# Reshaping a minibinder for DksA

The target is the RNA polymerase-binding transcription factor DksA from Micromonosporaceae: MTSTVHNPAELLRDTLEEQFRTHTDQLTELTVFSRQPDLGGYDRDTLNGLIASARQGVADAAQALRRMSEGTYGICERCQASIPVGRLEILPHARFCVPCQQKQVG

The starting design is a helical minibinder of 85 residues: SEKEMKEDLVNYIRAKVEQMKASKGIFFSSKKLLRLALEELGQALRYAKLAIKQVEDDEELSKEMNKLYSELKKLYKEAEKKLAQ

Co-folded model of the target and the binder:
């Protein structure tokens, strides 16, 4: 039995599963925190922003993992070009290649 | 463009640093949140190291990425110290 993972897609799946679990756990703990009286003295807008960010992180990871199961991971949703591996290693939930990502911002 | 991709990577890391700095009090308030912050900071350090390599030929972006990397290391060490208490 080998314990070594050499497949880049499998490493990215492990990364996305870790992100999914981490952000799900963050969302759970932040939600518990938000029910404390006076929010433990912290600003509600800051806490709501963190909850929104954790929820977005869960959605991003889930969407990317679904695309892996469907066989479409790493393919730009706009132009169908392959998304460079270097981009996926830093942004494993990326949906667009660089040129198409720039058009989304504009 | 390649320049815009490099800027996008730097902006991504910068946003993570600023979010953690702004919310440090909340994340450091319990051991569960602190452990989750360490996981996220560890991920950000790995991404920042990769981003440094991708922007190394751009002097301005490289200076900013190295600064952001140093800030992440400082936050990570703070979180480790807090967890050990």
């Amino acid at each position: 039995m080998t314990s070594t993972v050499h497949n880049p897609a499998e490493l990215l799946r492990d990364t996305l599963e870790e992100q999914f679990r981490t952000h799900t756990d963050q969302l759970t703990e932040l939600t518990v925190f938000s029910r404390q009286p006076d929010l433990g003295g912290y600003d509600r807008d800051t806490l709501n922003g963190l909850i929104a960010s954790a929820r977005q992180g869960v959605a991003d990871a889930a969407q990317a993992l679904r695309r892996m199961s469907e066989g479409t991971y790493g393919i730009c949703e706009r132009c169908q070009a392959s998304i460079p591996v270097g981009r996926l290693e830093i942004l494993p939930h990326a949906r667009f290649c660089v040129p198409c990502q720039q058009k989304q911002v504009g | 463009s390649e320049k815009e991709m490099k800027e996008d990577l730097v902006n991504y890391i910068r946003a993570k640093v600023e979010q953690m700095k702004a919310s440090k009090g909340i994340f450091f308030s319990s051991k569960k949140l602190l452990r989750l912050a360490l996981e996220e900071l560890g991920q950000a350090l790995r991404y920042a190291k990769l981003a440094i390599k991708q922007v190394e030929d751009d002097e301005e972006l490289s200076k900013e990425m190295n600064k952001l990397y140093s800030e992440l290391k400082k936050l990570y060490k703070e979180a480790e110290k807090k967890l050990a208490q």

The site on DksA is mostly helical. Target residues Leu30, Phe33, Tyr42, Leu47 and Leu50 offer one largely nonpolar surface, and Ile90 and Leu91 offer another beside Arg87. The target's Glu18, Thr22, Gln26 and Glu29 form a polar stripe.

Every structure and binding outcome here is computed, not measured. Each round mutates the binder, starting from the best design so far and comparing against it.

## Round 1: phenylalanine 27 to leucine, leucine 33 to glutamate

Should we expect these mutations to improve the binder?

Result: No, expect a steep decline. Originally, Phe27 rests against target Gln26 and Leu50, and Leu33 against target Glu29 and Leu30. The variant has no reliable placement. Repulsion between its new glutamate and target Glu29 is one plausible cause.

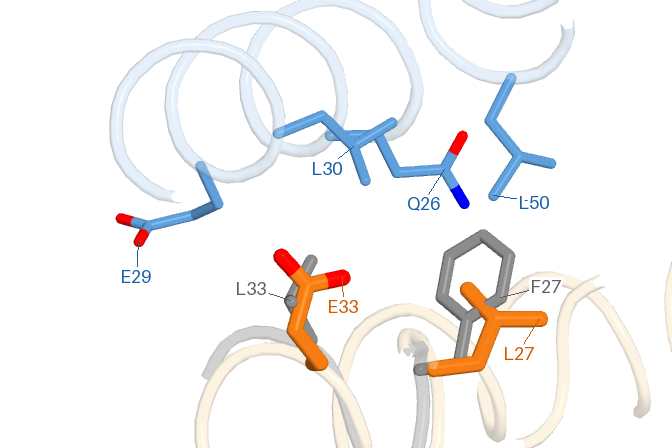
Leucine 33 to glutamate and phenylalanine 27 to leucine on the earlier pose, with old side chains gray, new ones orange and target Gln26, Glu29, Leu30 and Leu50 blue. Here and below, any dashes link polar atoms that lie close in one sampled model; only those that persist from model to model count as bonds in the text.

## Round 2: alanine 22 to methionine, leucine 33 to arginine

Is this variant predicted to bind worse than the best design so far?

Result: Yes, far worse. Ala22 only grazes target Thr46 beforehand, and no convincing complex emerges afterward. Arginine could in principle pair with target Glu29, so losing leucine's nonpolar packing may matter more than charge, though methionine's bulk could also interfere.

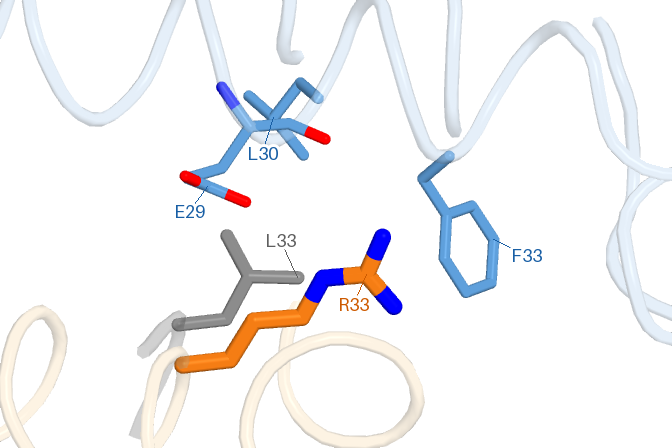
Leucine 33 to arginine on the earlier pose, with target Glu29, Leu30 and Phe33.

## Round 3: glutamate 4 to tyrosine, phenylalanine 27 to tyrosine

What verdict would you give this pair?

Result: Neutral; predicted binding is flat. Tyr4 meets target Gln102 as glutamate does, while Tyr27 keeps target Leu50 but loses Gln26. Both positions seem to allow some variety, but neither mutation is kept.

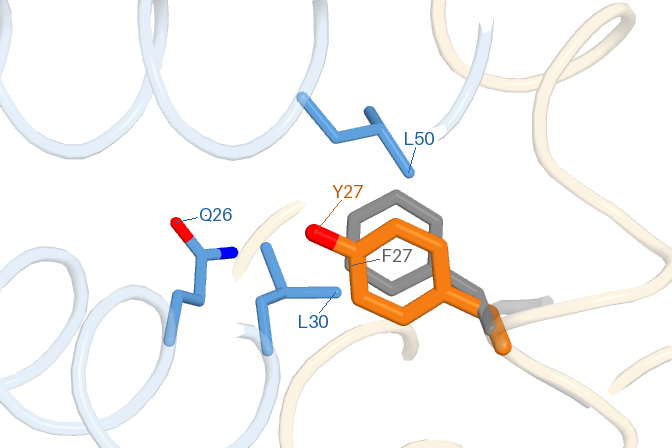
Phenylalanine 27 to tyrosine, with target Gln26, Leu30 and Leu50.

## Round 4: phenylalanine 27 to leucine, leucine 33 to alanine

Which way does predicted affinity move?

Result: Sharply downward. The binder's position becomes uncertain. Alanine adds no charge but removes most of the side chain lying against target Glu29 and Leu30. This again suggests lost packing, although Leu27 is not separated out.

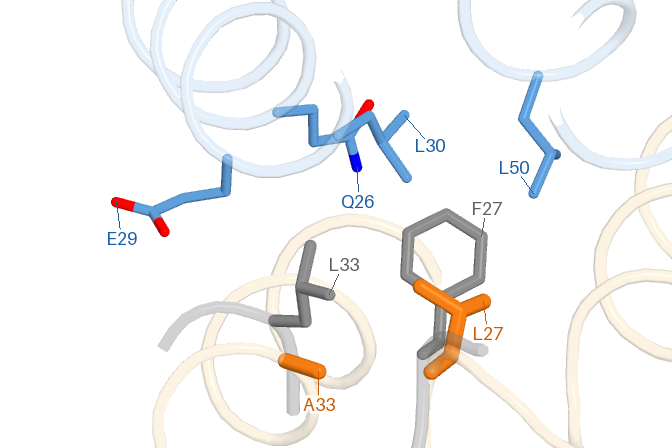
Leucine 33 to alanine and phenylalanine 27 to leucine on the earlier pose, with target Gln26, Glu29, Leu30 and Leu50.

## Round 5: leucine 33 to isoleucine, glutamate 39 to threonine

Does this pair help, hurt or make no difference?

Result: It badly hurts predicted binding. No dependable pose remains. Isoleucine branches closer to the backbone than leucine and may fit poorly. Threonine also cannot reproduce Glu39's salt bridge to target Arg21, and may miss its hydrogen bond to target Thr22.

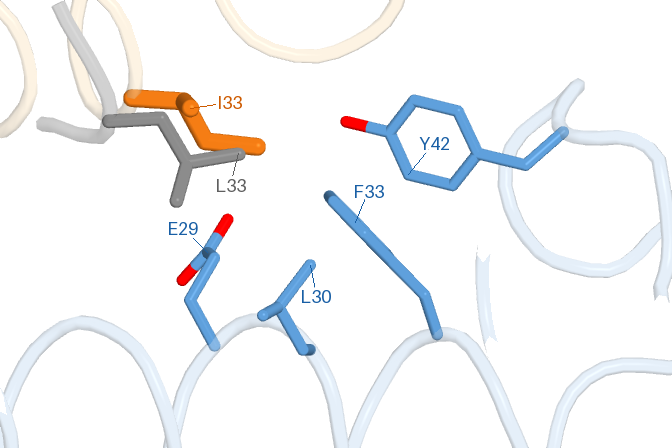
Leucine 33 to isoleucine, with target Glu29, Leu30, Phe33 and Tyr42.

## Round 6: tyrosine 12 to phenylalanine, glycine 25 to glutamate

If we introduce these mutations, should binding improve?

Result: No, expect a large drop. Tyr12 normally leans on target Leu91, and Gly25 makes a backbone hydrogen bond with target Tyr42. The variant cannot be placed confidently, perhaps because glutamate crowds that close approach or because the binder's tyrosine hydroxyl matters.

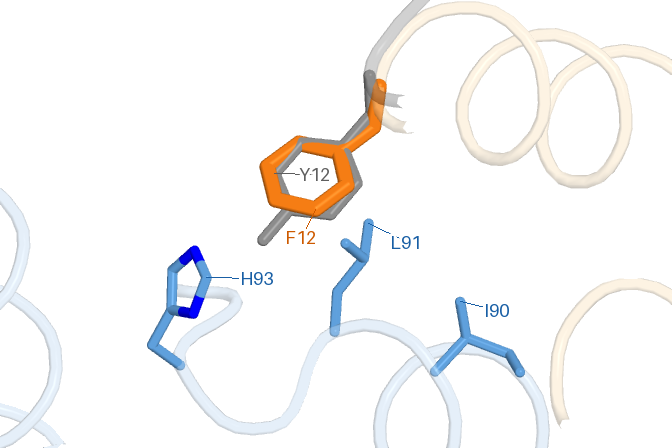
Tyrosine 12 to phenylalanine, with target Ile90, Leu91 and His93.

## Round 7: isoleucine 26 to asparagine, glutamate 39 to phenylalanine

Is this variant a worse binder in the model?

Result: Yes, much worse. Ile26 nestles among target Tyr42, Thr46, Leu47 and Leu50, whereas the variant finds no clear fit. Polar asparagine probably suits that greasy patch poorly, though phenylalanine also removes Glu39's polar bonds.

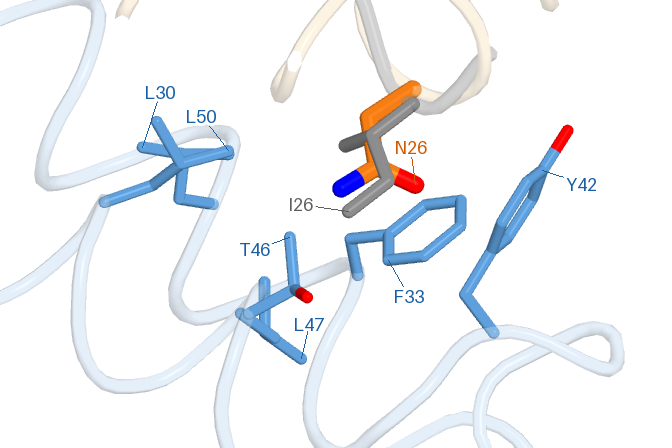
Isoleucine 26 to asparagine on the earlier pose, with target Leu30, Phe33, Tyr42, Thr46, Leu47 and Leu50.

## Round 8: glutamine 43 to arginine, leucine 50 to tyrosine

How would you judge these mutations?

Result: Unfavourable; predicted binding falls steeply. Beforehand, Gln43 hydrogen-bonds to target Glu18 and the binder's Leu50 touches target Ile90. Afterward, no trustworthy arrangement appears. Both replacements are larger, so crowding at either position is possible.

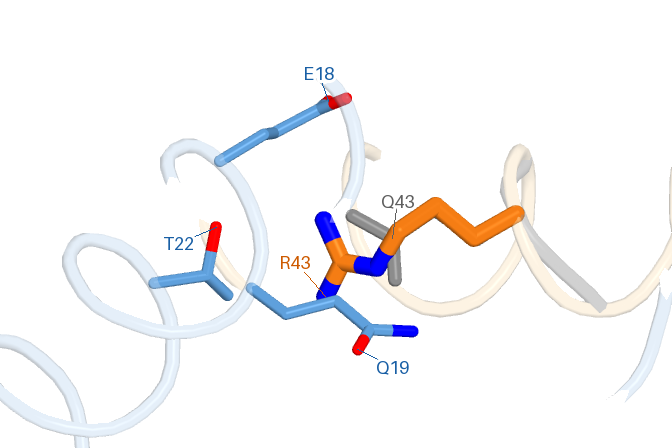
Glutamine 43 to arginine on the earlier pose, with target Glu18, Gln19 and Thr22.

## Round 9: aspartate 8 to glutamate, phenylalanine 27 to leucine

In which direction does modelled affinity go?

Result: Strongly upward. Glu8 preserves aspartate's salt bridge to target Arg87 and, being one carbon longer, also reaches target Leu91. Leu27 holds target Leu50 but gives up Gln26. The added reach may explain the gain, though neither mutation is isolated. Both are carried forward, and leucine's acceptability here points suspicion at position 33 in rounds 1 and 4.

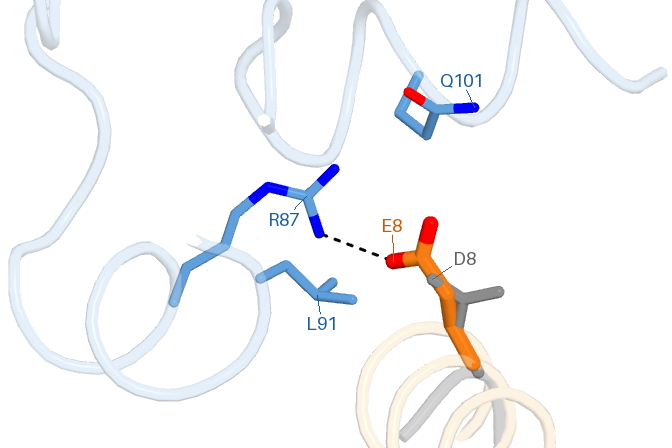
Aspartate 8 to glutamate, with target Arg87, Leu91 and Gln101.

## Round 10: serine 23 to aspartate, leucine 27 to phenylalanine

Would you rate this pair helpful, harmful or neutral?

Result: Very harmful to predicted binding. Ser23 and Leu27 both lie against target Leu50, and replacing them leaves the complex unresolved. Since the starting design accommodates Phe27, a charge pressed against that target leucine is the likelier problem.

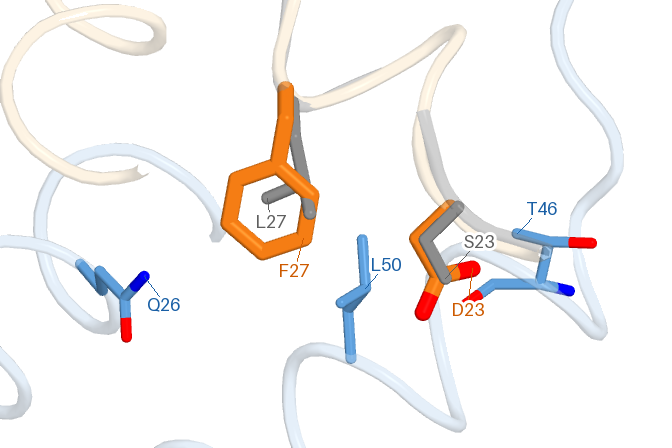
Serine 23 to aspartate and leucine 27 to phenylalanine on the earlier pose, with target Gln26, Thr46 and Leu50.

## Round 11: glutamate 8 to arginine, glutamate 40 to glutamine

Should we expect an improvement from these two?

Result: No, expect a severe decline. The model offers no reliable pose. Arginine replaces Glu8's salt bridge to target Arg87 with probable repulsion. Glutamine could in principle keep Glu40's hydrogen bond to target Gln26, but its own effect is unknown.

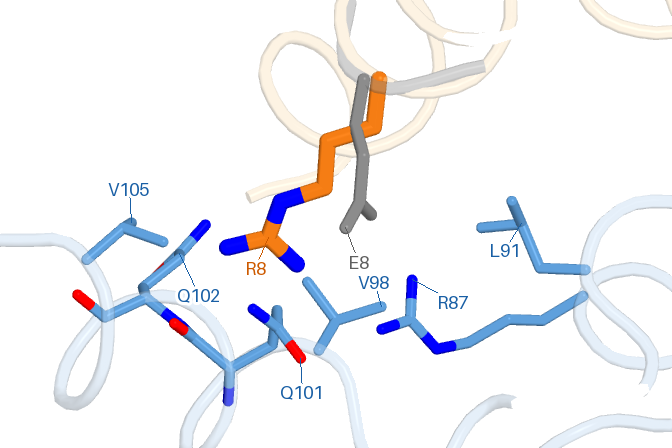
Glutamate 8 to arginine on the earlier pose, with target Arg87, Leu91, Val98, Gln101, Gln102 and Val105.

## Round 12: leucine 9 to tyrosine, glutamate 39 to isoleucine

Is this variant predicted to bind worse than the best design so far?

Result: No, better. Tyr9 retains leucine's contacts with target Ile90 and Leu91 and adds Arg87. Ile39 trades a hydrogen bond to target Thr22 for packing against Thr22 and Glu18, and removes a negative charge beside that target glutamate.

These changes apparently outweigh losses elsewhere: Ser29 stops packing against target Tyr42, and Gln43 loses its packing with target Glu18 and its hydrogen bond to target Thr22. Both mutations are kept.

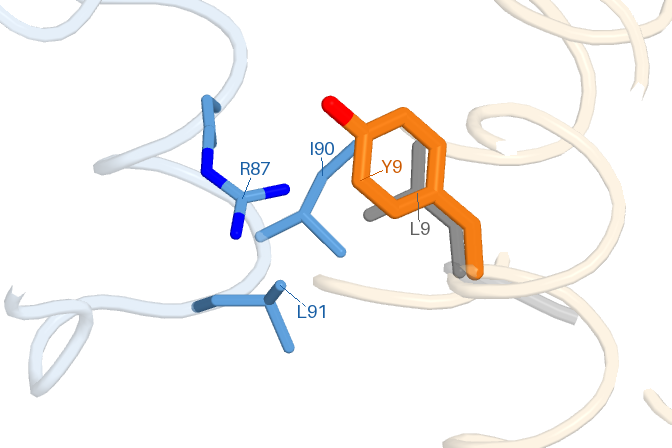
Leucine 9 to tyrosine, with target Arg87, Ile90 and Leu91.

## Round 13: glutamate 4 to alanine, leucine 50 to isoleucine

What is your verdict here?

Result: Neutral; computed binding holds level. Ala4 still meets target Gln102, and Ile50 covers target Glu89 and Ile90 as leucine does. Binder Gln54 gains a hydrogen bond to the backbone of target Gly86, without evident benefit. The pair is set aside.

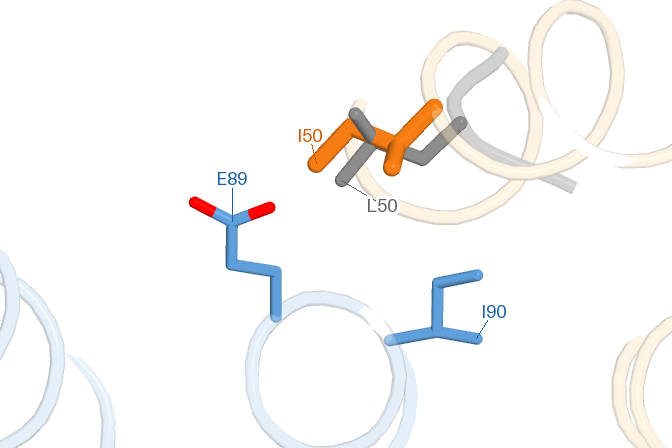
Leucine 50 to isoleucine, with target Glu89 and Ile90.

## Round 14: serine 29 to alanine, serine 30 to threonine

Where does predicted affinity move?

Result: Essentially nowhere. Ala29 loses serine's hydrogen bond to target Tyr42 and only brushes it, suggesting that the bond is dispensable. In the binder's loop, Thr30 skims target Phe33, where serine has no lasting contact. Neither is retained.

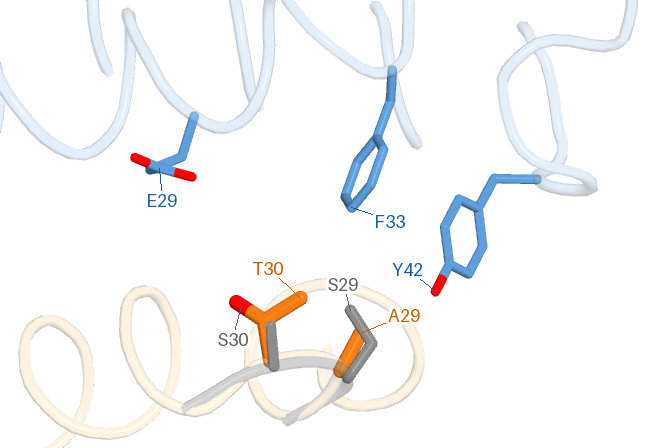
Serine 29 to alanine and serine 30 to threonine, with target Glu29, Phe33 and Tyr42.

## Round 15: leucine 33 to methionine, arginine 46 to lysine

Is this pair helpful, harmful or neutral?

Result: Neutral for predicted binding. Leu33 now touches target Glu29 and Phe33, while methionine touches Glu29 and Leu30, its flexible nonpolar chain plausibly standing in for leucine. Lys46 turns a glancing contact with target Thr15 into a hydrogen bond, but Ser29 loses its bond to target Tyr42. The design stays unchanged.

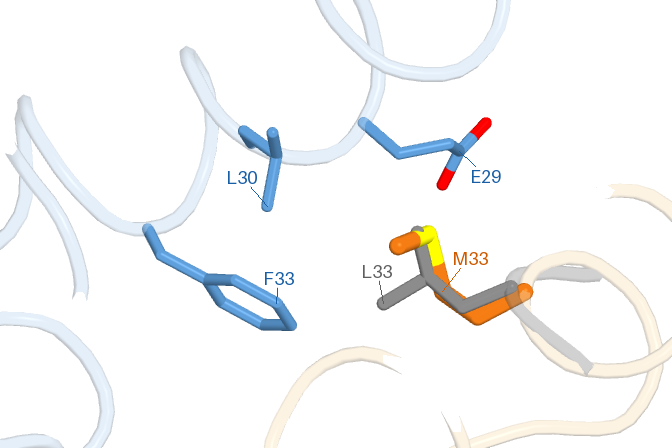
Leucine 33 to methionine, with target Glu29, Leu30 and Phe33.

## Round 16: lysine 32 to arginine, lysine 81 to glutamate

Would these mutations improve the binder?

Result: No, expect no meaningful change. Arg32, like lysine, lays a positive side chain against target Glu29. Position 81, on the binder's third helix, makes no persistent target contact either way. Neither mutation is adopted.

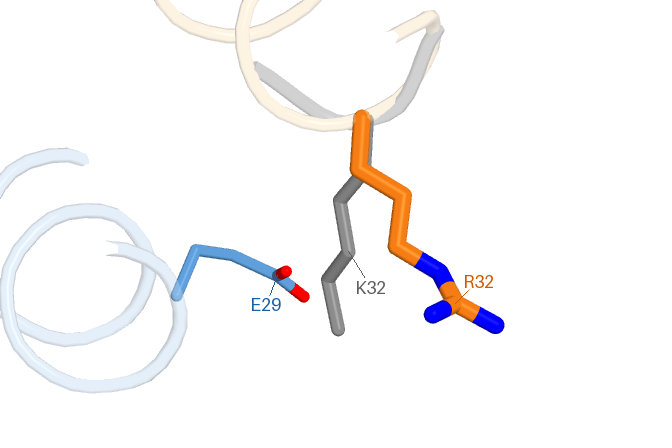
Lysine 32 to arginine, with target Glu29.

## Round 17: lysine 32 to glutamate, leucine 33 to glutamate

Is modelled binding worse with this pair?

Result: Yes, far worse. Lys32 and Leu33 both contact target Glu29, and the variant has no credible placement. Two new acids probably repel that glutamate while sacrificing leucine's packing against target Phe33.

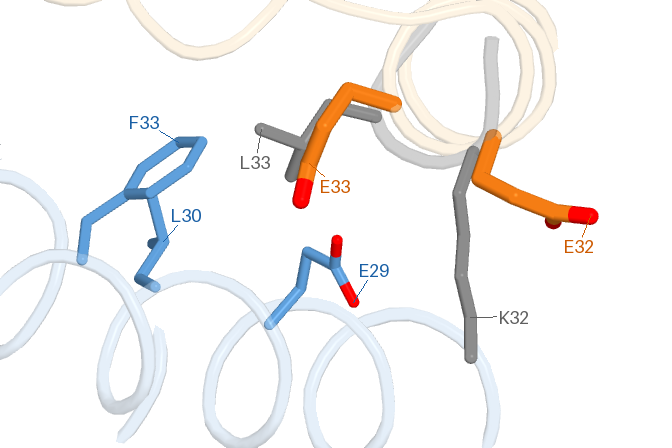
Leucine 33 to glutamate and lysine 32 to glutamate on the earlier pose, with target Glu29, Leu30 and Phe33.

## Round 18: tyrosine 12 to glutamate, leucine 33 to valine

What verdict do these mutations earn?

Result: Unfavourable; predicted binding drops greatly. The pose becomes uncertain. Glutamate removes the ring resting on target Leu91 and His93, and short, early-branching valine may not reach target Glu29 and Phe33 as leucine does. Either could be responsible.

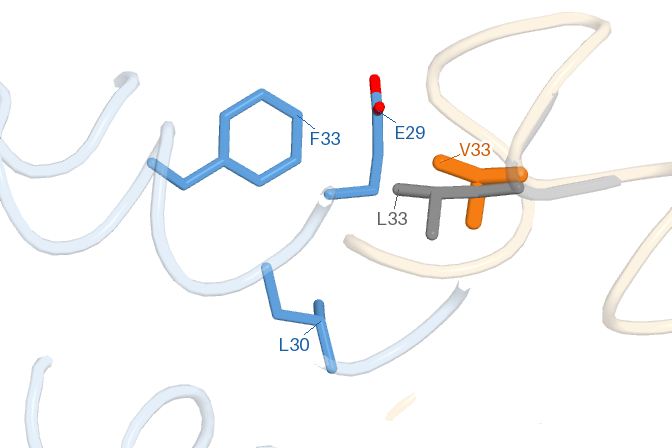
Leucine 33 to valine, with target Glu29, Leu30 and Phe33.

## The final design

The best design overall comes from round 12 and has a confidently modelled interface. Predicted to bind far better than the start, it carries aspartate 8 to glutamate, leucine 9 to tyrosine, phenylalanine 27 to leucine and glutamate 39 to isoleucine.

Its sequence is: SEKEMKEEYVNYIRAKVEQMKASKGILFSSKKLLRLALIELGQALRYAKLAIKQVEDDEELSKEMNKLYSELKKLYKEAEKKLAQ

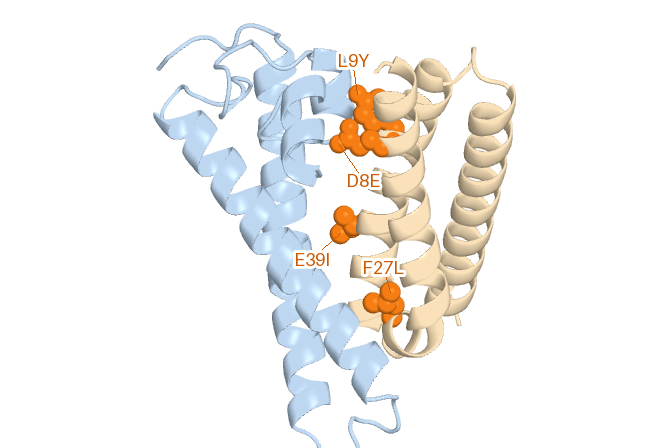
The final complex, with the target pale blue, the binder pale orange and side chains that differ from the start as orange spheres.

## What DksA wants from a binder

Because all mutations come in pairs, single-position preferences are inferences. On the binder's first helix, the predictions favor glutamate at 8 and tyrosines at 9 and 12, together covering target Arg87, Ile90, Leu91 and His93. Around target Leu50, they favor small, uncharged Ser23 with nonpolar Ile26 and Leu27.

On the second helix, they favor lysine or arginine at 32 beside target Glu29, leucine or methionine at 33, isoleucine at 39, and leucine or isoleucine at 50. Binder Glu40 and Gln43 supply hydrogen bonds, while Leu36 and Tyr47 provide packing that no round tests. Binder positions 4, 29, 30, 46 and 81 tolerate the replacements tried.

The predictions argue against positive charge at binder position 8, acids at 12, 23, 25 or 32, a polar residue at 26, and enlarging 43 and 50 together. Most consistently, they disfavor variants with a charged, short or early-branching side chain at 33.